An arginine stands on a strand of the target, a GNAT acetyltransferase domain-containing protein, putting a positive charge among the leucines and valines of the site addressed by a 94-residue minibinder. All structures and binding outcomes here are computed, with no affinity measurement behind them.

Target sequence: MTGSPIAADRDGIRYLSGVIPAADGGRLVGLARVVSDGHTIAYLQDILVDPGHQRRGIASELLRRVFARFGQVRQHVLLTDTEERQRAFYEAHGFRESRDVEGDELRAFVRFQSRDG

Starting binder: MRIVTFEYEGKTVTVKFIGKNTVIVEIGGLTITIKDEDPDSDDEDYKLFEEISSKPVRNSKLLDAPIALLNYGQDLSDDEVKELFERVMNMDRI

Predicted starting complex, target first:
């Protein structure tokens, strides 16, 4: 079974992975990967940073570029582990947990498909 | 077509570069195909890819690493291709 490819004969909207790289001296030291239709939702699948380049602002710069590239998309969403550092990072950049969104409290529902079912 | 094969965590990894626009990575019975969706773009700050996997993927880095290989691995030696794959797999998820 392949993933969920967008049909080749469709016009207008495609679900694609967009990647924003971060390099130091030509060496890849981080990336951000976003899955989006370019119009309604941008799902931030990963921000990755090389362990030797932490605390250099790479993750913040990657996220800034994501915001700039997807400025036309209203919903920016992601999932993290429960580590406080992750929460603090994303909240410092304008994210709120779904129940904390001012004016429009939301619920998020998550289901993980297991390999066995 | 260029093929690079190496071991990663006890599994054989096979990387196939097909032209400049496609990479196929095989690891542990999982096949990931990444295709550059806008090869004529010169936008180095944002690149679009089509992703196809043969099975559901639990570790999203197994998509991130093939994308990095397509973009940065074309002119690398076999040892450097292995190193790039390992580097992405070992990055911290923020």

That arginine is Arg33. Three-letter names refer to the target unless marked otherwise, and every mutation is in the binder. Each variant is made from, and compared with, the best so far, called the working design.

Problem: Leucine 63, in the binder's first helix, rests against Arg33. What does leucine 63 to valine do?

Solution: Computed binding goes up, and this variant becomes the working design. Valine still meets Arg33. A shorter side chain may fit more comfortably, though the contacts show no difference.

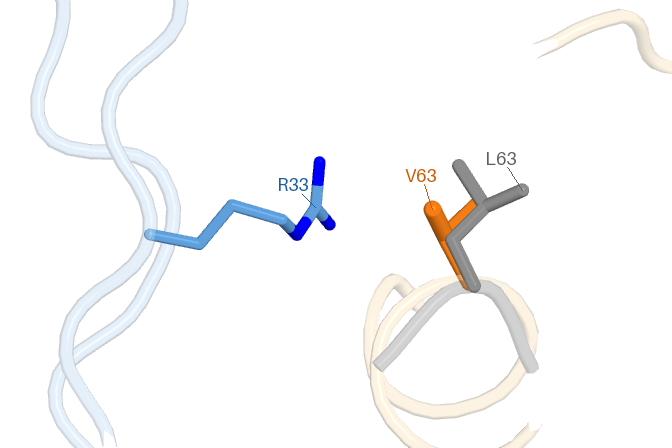
Leucine 63 to valine beside Arg33, with the old side chain gray, the new one orange and target residues blue. Throughout, dashed lines are the polar contacts of just the one model drawn; some don't hold up in repeat predictions, and the text doesn't count them.

Problem: Serine 53, on the binder's fifth strand, has no steady target contact, while methionine 91, in a loop, touches Leu28, Val29, Gly30, Leu48 and Val49. What follows from serine 53 to leucine with methionine 91 to phenylalanine?

Solution: The pair raises computed binding, and both are kept. Leucine forms a backbone hydrogen bond with Ile13 and leans on Tyr15. Phenylalanine covers much the same patch as methionine, trading Gly30 for Asp50, and binder Arg87 gains a salt bridge to Asp50. Longer strand pairing or firmer nonpolar packing could be responsible.

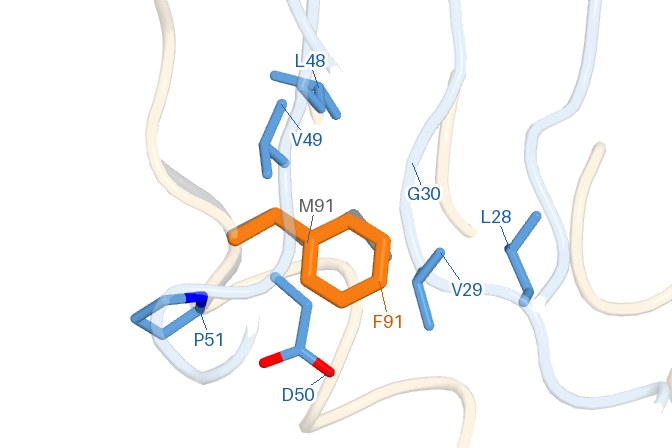
Methionine 91 to phenylalanine among target Leu28, Val29, Leu48, Val49 and Asp50.

Problem: In the binder's loops, aspartate 43 forms a salt bridge with Arg69, and arginine 93 forms one with Asp46 while contacting Leu48 and Gln86. How does aspartate 43 to alanine with arginine 93 to glutamate fare?

Solution: Computed binding goes down, so neither is kept. Both salt bridges vanish, and the glutamate lies near the like charge of Asp81. Poorer charge matching is the likely cause, at either position or both.

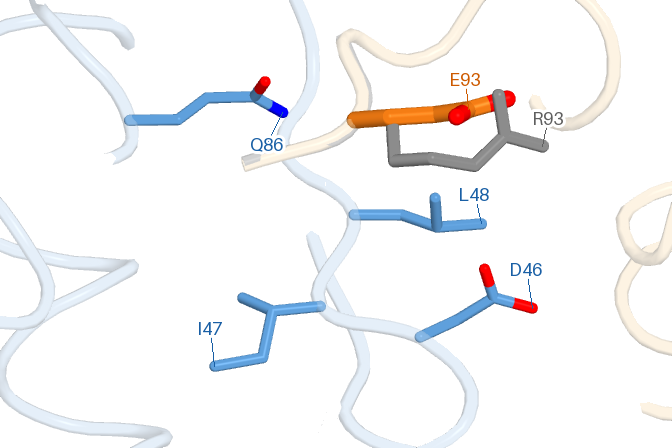
Arginine 93 to glutamate with target Asp46, Ile47, Leu48 and Gln86.

Problem: Phenylalanine 91 lies across Leu28, Val29, Leu48, Val49 and Asp50. What happens with phenylalanine 91 to methionine alone?

Solution: Computed binding falls steeply, and phenylalanine stays. Methionine resumes its earlier contacts, while binder Glu50 loses Arg14 and Leu16. Since leucine 53 is still present, position 91 matters in its own right, perhaps because a flexible methionine costs more to hold in place.

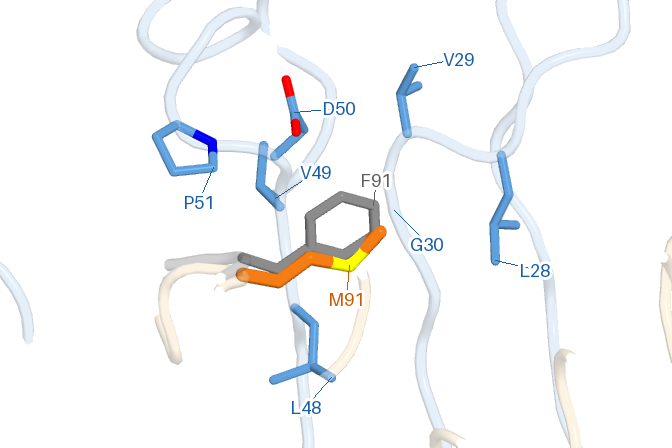
Phenylalanine 91 to methionine against target Leu28 to Gly30 and Leu48 to Pro51.

Problem: Tyrosine 46, in a loop, nestles against Gly18, Ile20, Arg69 and Phe70, and isoleucine 67, in the first helix, touches Val19. What comes of tyrosine 46 to arginine with isoleucine 67 to methionine?

Solution: This variant lowers computed binding and is set aside. Methionine keeps Val19 and adds Arg33, but the new arginine only grazes Arg69, which loses its salt bridge to binder Asp43. A positive charge probably suits the tyrosine's niche poorly, although the mutations are not tested apart.

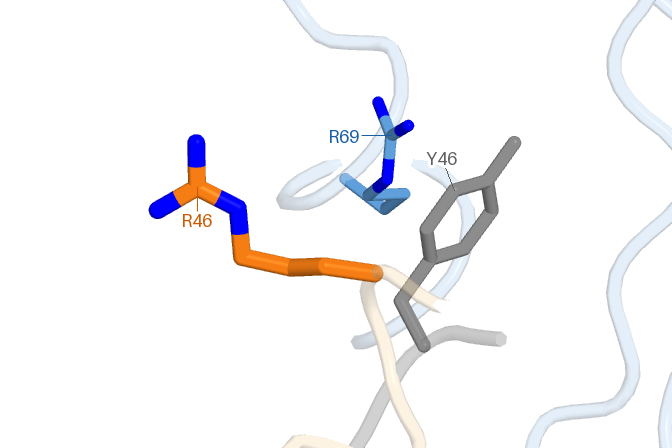
Tyrosine 46 to arginine near target Arg69, with the old binder laid onto the new pose.

Problem: Aspartate 45, in a loop, pairs with Arg65. Arginine 87, in the second helix, lies against Arg27, hydrogen-bonds to the Leu28 backbone and pairs with Asp50. What is the effect of aspartate 45 to isoleucine with arginine 87 to glutamate?

Solution: Computed binding goes far down, and both are dropped. Isoleucine merely brushes Val19, Ile20 and Pro21, glutamate finds no steady partner, and binder Asp43 loses Arg69. Losing polar links in two regions at once may explain the size of the fall.

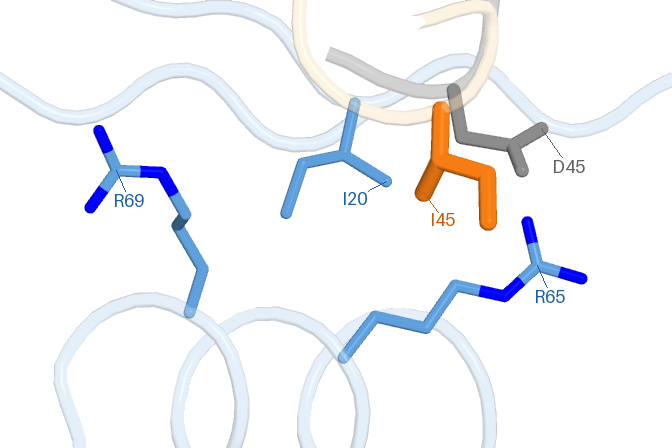
Aspartate 45 to isoleucine with target Ile20, Arg65 and Arg69.

Problem: Glutamate 51, on the fifth strand, hydrogen-bonds to Tyr15 and Ser17 and forms a salt bridge with Arg33. Asparagine 71, in the first helix, makes no lasting target contact. What about glutamate 51 to valine with asparagine 71 to methionine?

Solution: Up goes computed binding, and both join the working design. Valine gives up the salt bridge but keeps the backbone pairing and packing with Tyr15, while methionine reaches Pro21. Valine's preference for strands, the added nonpolar contact, or both may outweigh the lost polar bonds.

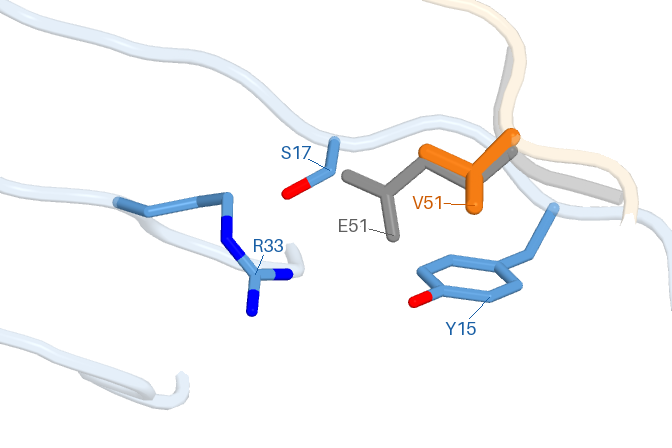
Glutamate 51 to valine beside target Tyr15, Ser17 and Arg33.

Problem: Glutamate 37 leans on Leu16 from a loop. Does glutamate 37 to alanine matter?

Solution: Computed binding holds about level, and the working design stands. Alanine hardly reaches Leu16, suggesting that this contact contributes little.

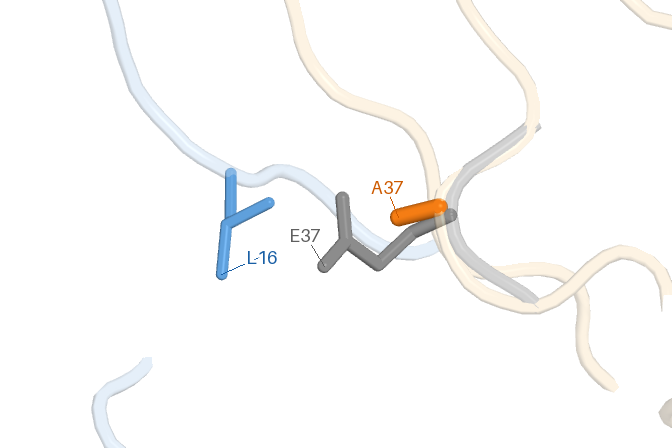
Glutamate 37 to alanine next to target Leu16.

Problem: Lysine 47, on the fifth strand, pairs backbone to backbone with Val19, and arginine 87 contacts Arg27, Leu28 and Asp50. How does lysine 47 to arginine with arginine 87 to lysine compare?

Solution: There is little change in computed binding, and neither is adopted. The Val19 bond survives, as expected for a backbone interaction. Lysine 87 keeps the links to Leu28 and Asp50, apparently standing in adequately for arginine.

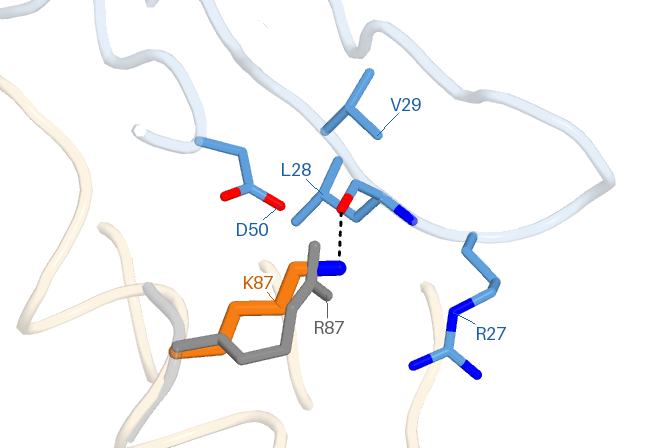
Arginine 87 to lysine with target Arg27, Leu28, Val29 and Asp50.

Problem: Arginine 87 has an opposite charge nearby in Asp50 and a like charge in Arg27. What does arginine 87 to tryptophan bring?

Solution: Computed binding stays about the same, so arginine remains. Tryptophan lies against both residues and still hydrogen-bonds to the Leu28 backbone. That bond, shared by arginine and lysine but missing with glutamate, may matter more than positive charge.

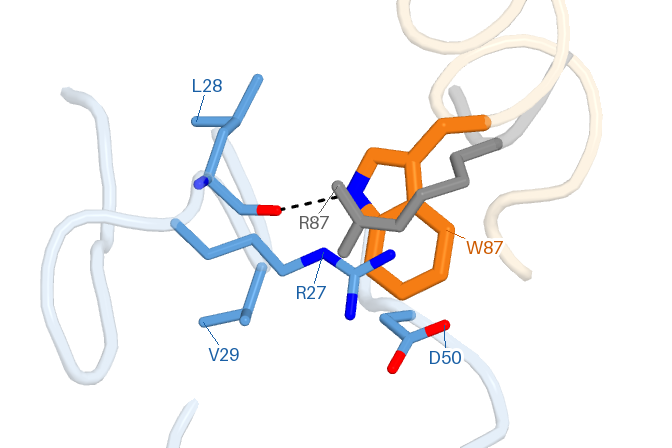
Arginine 87 to tryptophan near target Arg27, Leu28 and Asp50.

Problem: Aspartate 64, in the first helix, forms a salt bridge with Arg33 and touches Leu31, Asp46 and Leu48. Aspartate 92, in the terminal loop, contacts Val49, Pro51 and Gln54. Where do aspartate 64 to tryptophan and aspartate 92 to lysine lead?

Solution: They send computed binding sharply down and are discarded. Tryptophan adds Val19 and a hydrogen bond to Asp46, but the salt bridge goes, and binder Ser60 also loses Arg33. Lysine keeps the Val49 backbone bond, loses Pro51 and Gln54, and approaches Arg85. Either disruption around Arg33 or charge repulsion could be to blame.

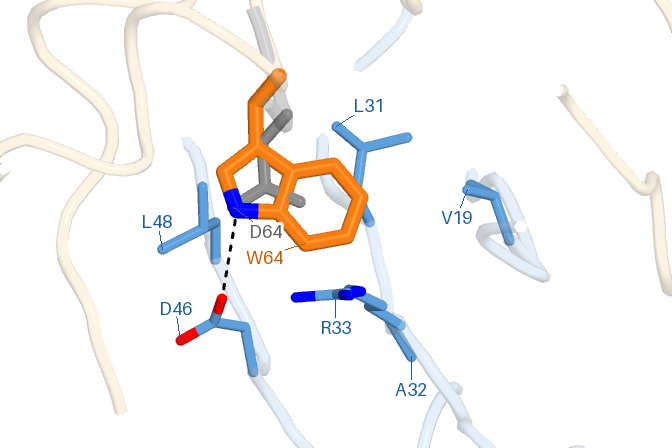
Aspartate 64 to tryptophan among target Val19, Leu31, Arg33, Asp46 and Leu48.

Problem: Glutamate 44, in a loop, skims Pro21, while glutamate 50, on the fifth strand, pairs with Arg14 and touches Leu16. What results from glutamate 44 to leucine with glutamate 50 to tryptophan?

Solution: Computed binding scarcely moves, and neither is retained. Leucine also only skims Pro21. Tryptophan spreads over Met1, Arg14, Tyr15 and Leu16, possibly making up for the lost salt bridge.

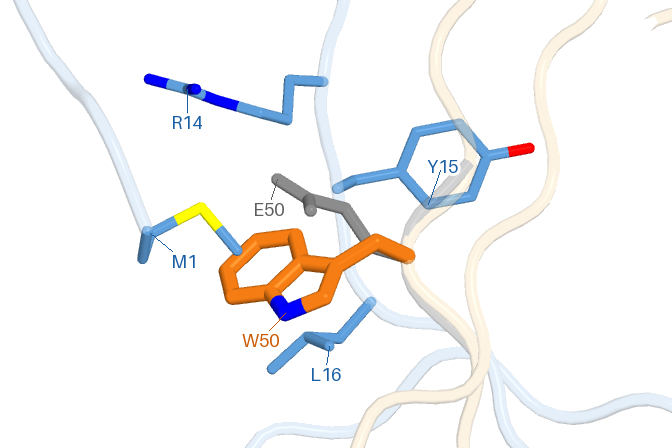
Glutamate 50 to tryptophan with target Met1, Arg14, Tyr15 and Leu16.

Problem: Lysine 61, in the first helix, lies along Leu48. How does lysine 61 to methionine fare?

Solution: With computed binding about level, lysine stays. Methionine makes the same contact, which probably depends on a nonpolar chain more than on charge.

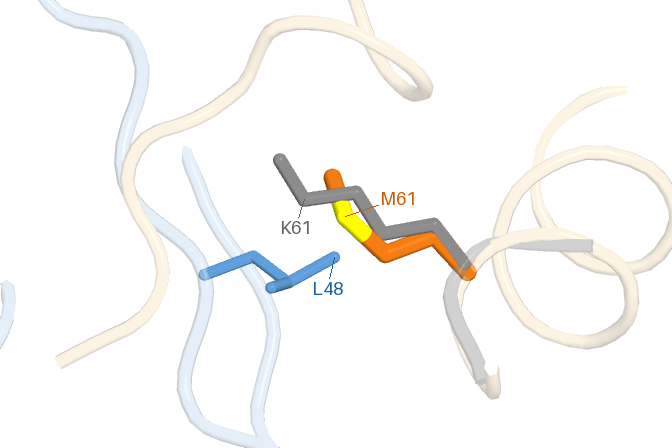
Lysine 61 to methionine against target Leu48.

Problem: Leucine 53 now touches Ile13 as well as pairing with its backbone. What does leucine 53 to valine change?

Solution: Computed binding is much as before, and leucine is retained. Valine preserves both interactions, so either aliphatic side chain seems sufficient.

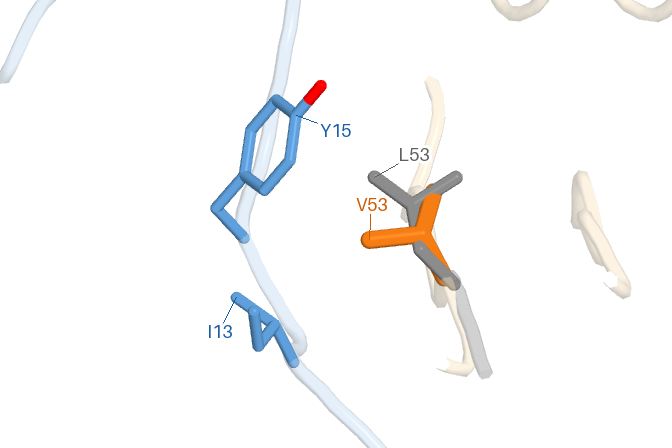
Leucine 53 to valine beside target Ile13 and Tyr15.

Problem: Phenylalanine 49, on the fifth strand, pairs with the Ser17 backbone and covers Val19. What follows from phenylalanine 49 to asparagine?

Solution: The mutation leaves computed binding roughly unchanged and is not carried forward. Asparagine keeps the backbone bond but loses Val19. Binder Met71 now touches that valine, perhaps compensating.

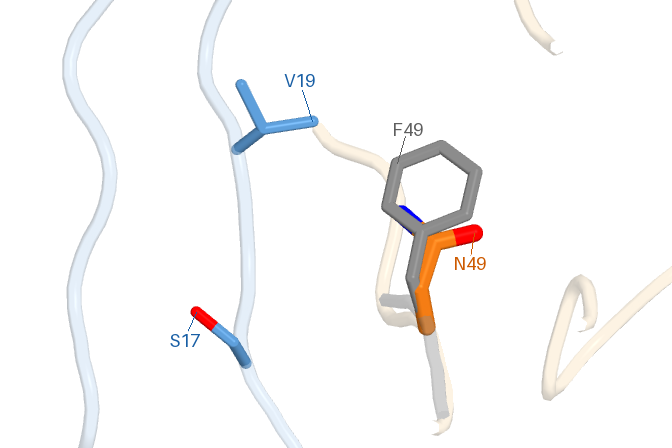
Phenylalanine 49 to asparagine with target Ser17 and Val19.

Problem: Arginine 93 forms a salt bridge with Asp46 and rests on Leu48. What happens with arginine 93 to lysine?

Solution: Computed binding holds steady, as does the working design. Lysine keeps both contacts and adds hydrogen bonds with Gln45 and Gln86. Either positive side chain appears to suit Asp46.

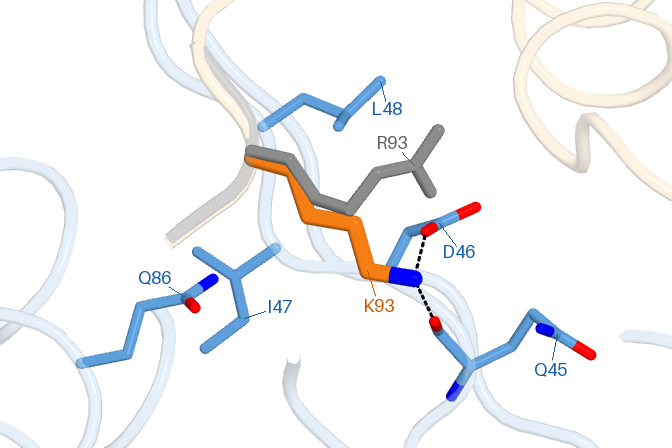
Arginine 93 to lysine among target Gln45, Asp46, Leu48 and Gln86.

Problem: Phenylalanine 91 now spans Leu28 to Gly30 and Leu48 to Asp50. What is the effect of phenylalanine 91 to tryptophan?

Solution: No clear shift in computed binding appears, so phenylalanine remains. Tryptophan keeps these contacts and extends to Leu31. The patch seems to accept a larger ring without rewarding it.

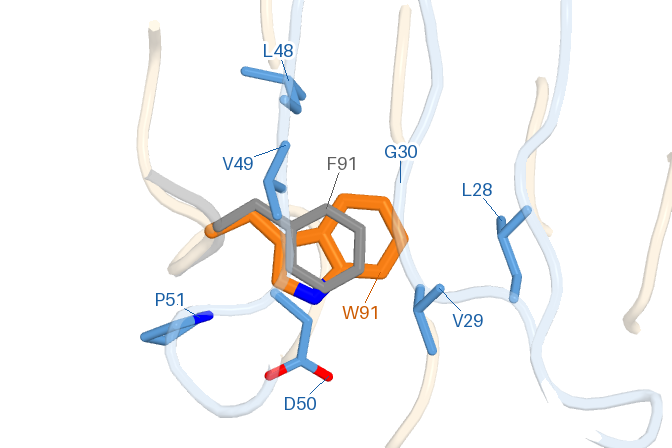
Phenylalanine 91 to tryptophan over target Leu28 to Gly30 and Leu48 to Pro51.

Problem: Lysine 47 meets Val19 through its backbone, and phenylalanine 91 covers the patch around Leu28 and Leu48. How does lysine 47 to tyrosine with phenylalanine 91 to valine compare?

Solution: Computed binding comes out about even, and neither is kept. Tyrosine retains the backbone bond and adds Pro21. Valine touches only Leu48 and Pro51, and binder Asp92 loses its Val49 bond. Tyrosine may compensate, but the contacts do not explain why valine is tolerated when methionine is so costly.

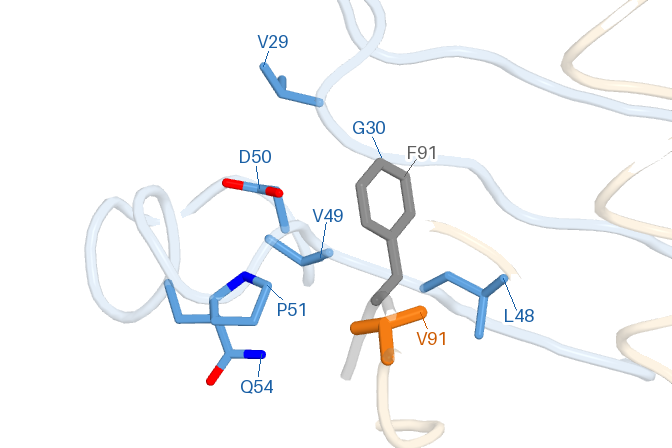
Phenylalanine 91 to valine with target Val29, Leu48, Val49, Pro51 and Gln54.

The best design overall carries glutamate 51 to valine, serine 53 to leucine, leucine 63 to valine, asparagine 71 to methionine and methionine 91 to phenylalanine. Its computed binding is far above that of the start, and its interface is predicted with confidence.

Final binder: MRIVTFEYEGKTVTVKFIGKNTVIVEIGGLTITIKDEDPDSDDEDYKLFEVILSKPVRNSKLVDAPIALLMYGQDLSDDEVKELFERVMNFDRI

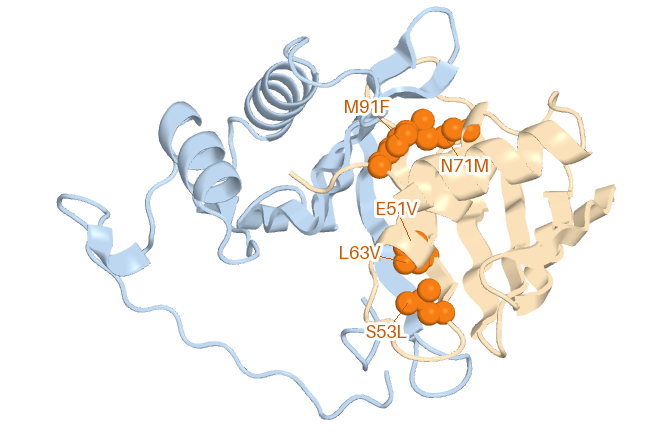
The whole final complex, with the target pale blue, the binder pale orange and side chains that differ from the start as orange spheres.

The predictions favor a binder whose strand pairs with Val19, Ser17, Tyr15 and Ile13 through positions 47, 49, 51 and 53. Side chains there can vary, with aliphatic ones at 51 and 53 in the best design. On the first helix, valine is preferred to leucine at 63, and methionine 71 offers Pro21 a nonpolar partner. In the terminal loop, phenylalanine or tryptophan suits position 91, while the backbones of 92 and 94 pair with Val49 and Ile47.

Evidence drawn partly from paired mutations also favors tyrosine at binder position 46, acids at 43, 45 and 64 facing Arg69, Arg65 and Arg33, a hydrogen-bond donor at 87, and a positive charge at 93. The clearest thing to avoid is methionine at 91. Less certainly, the predictions disfavor glutamate at 87 or 93, arginine at 46, tryptophan at 64 and lysine at 92.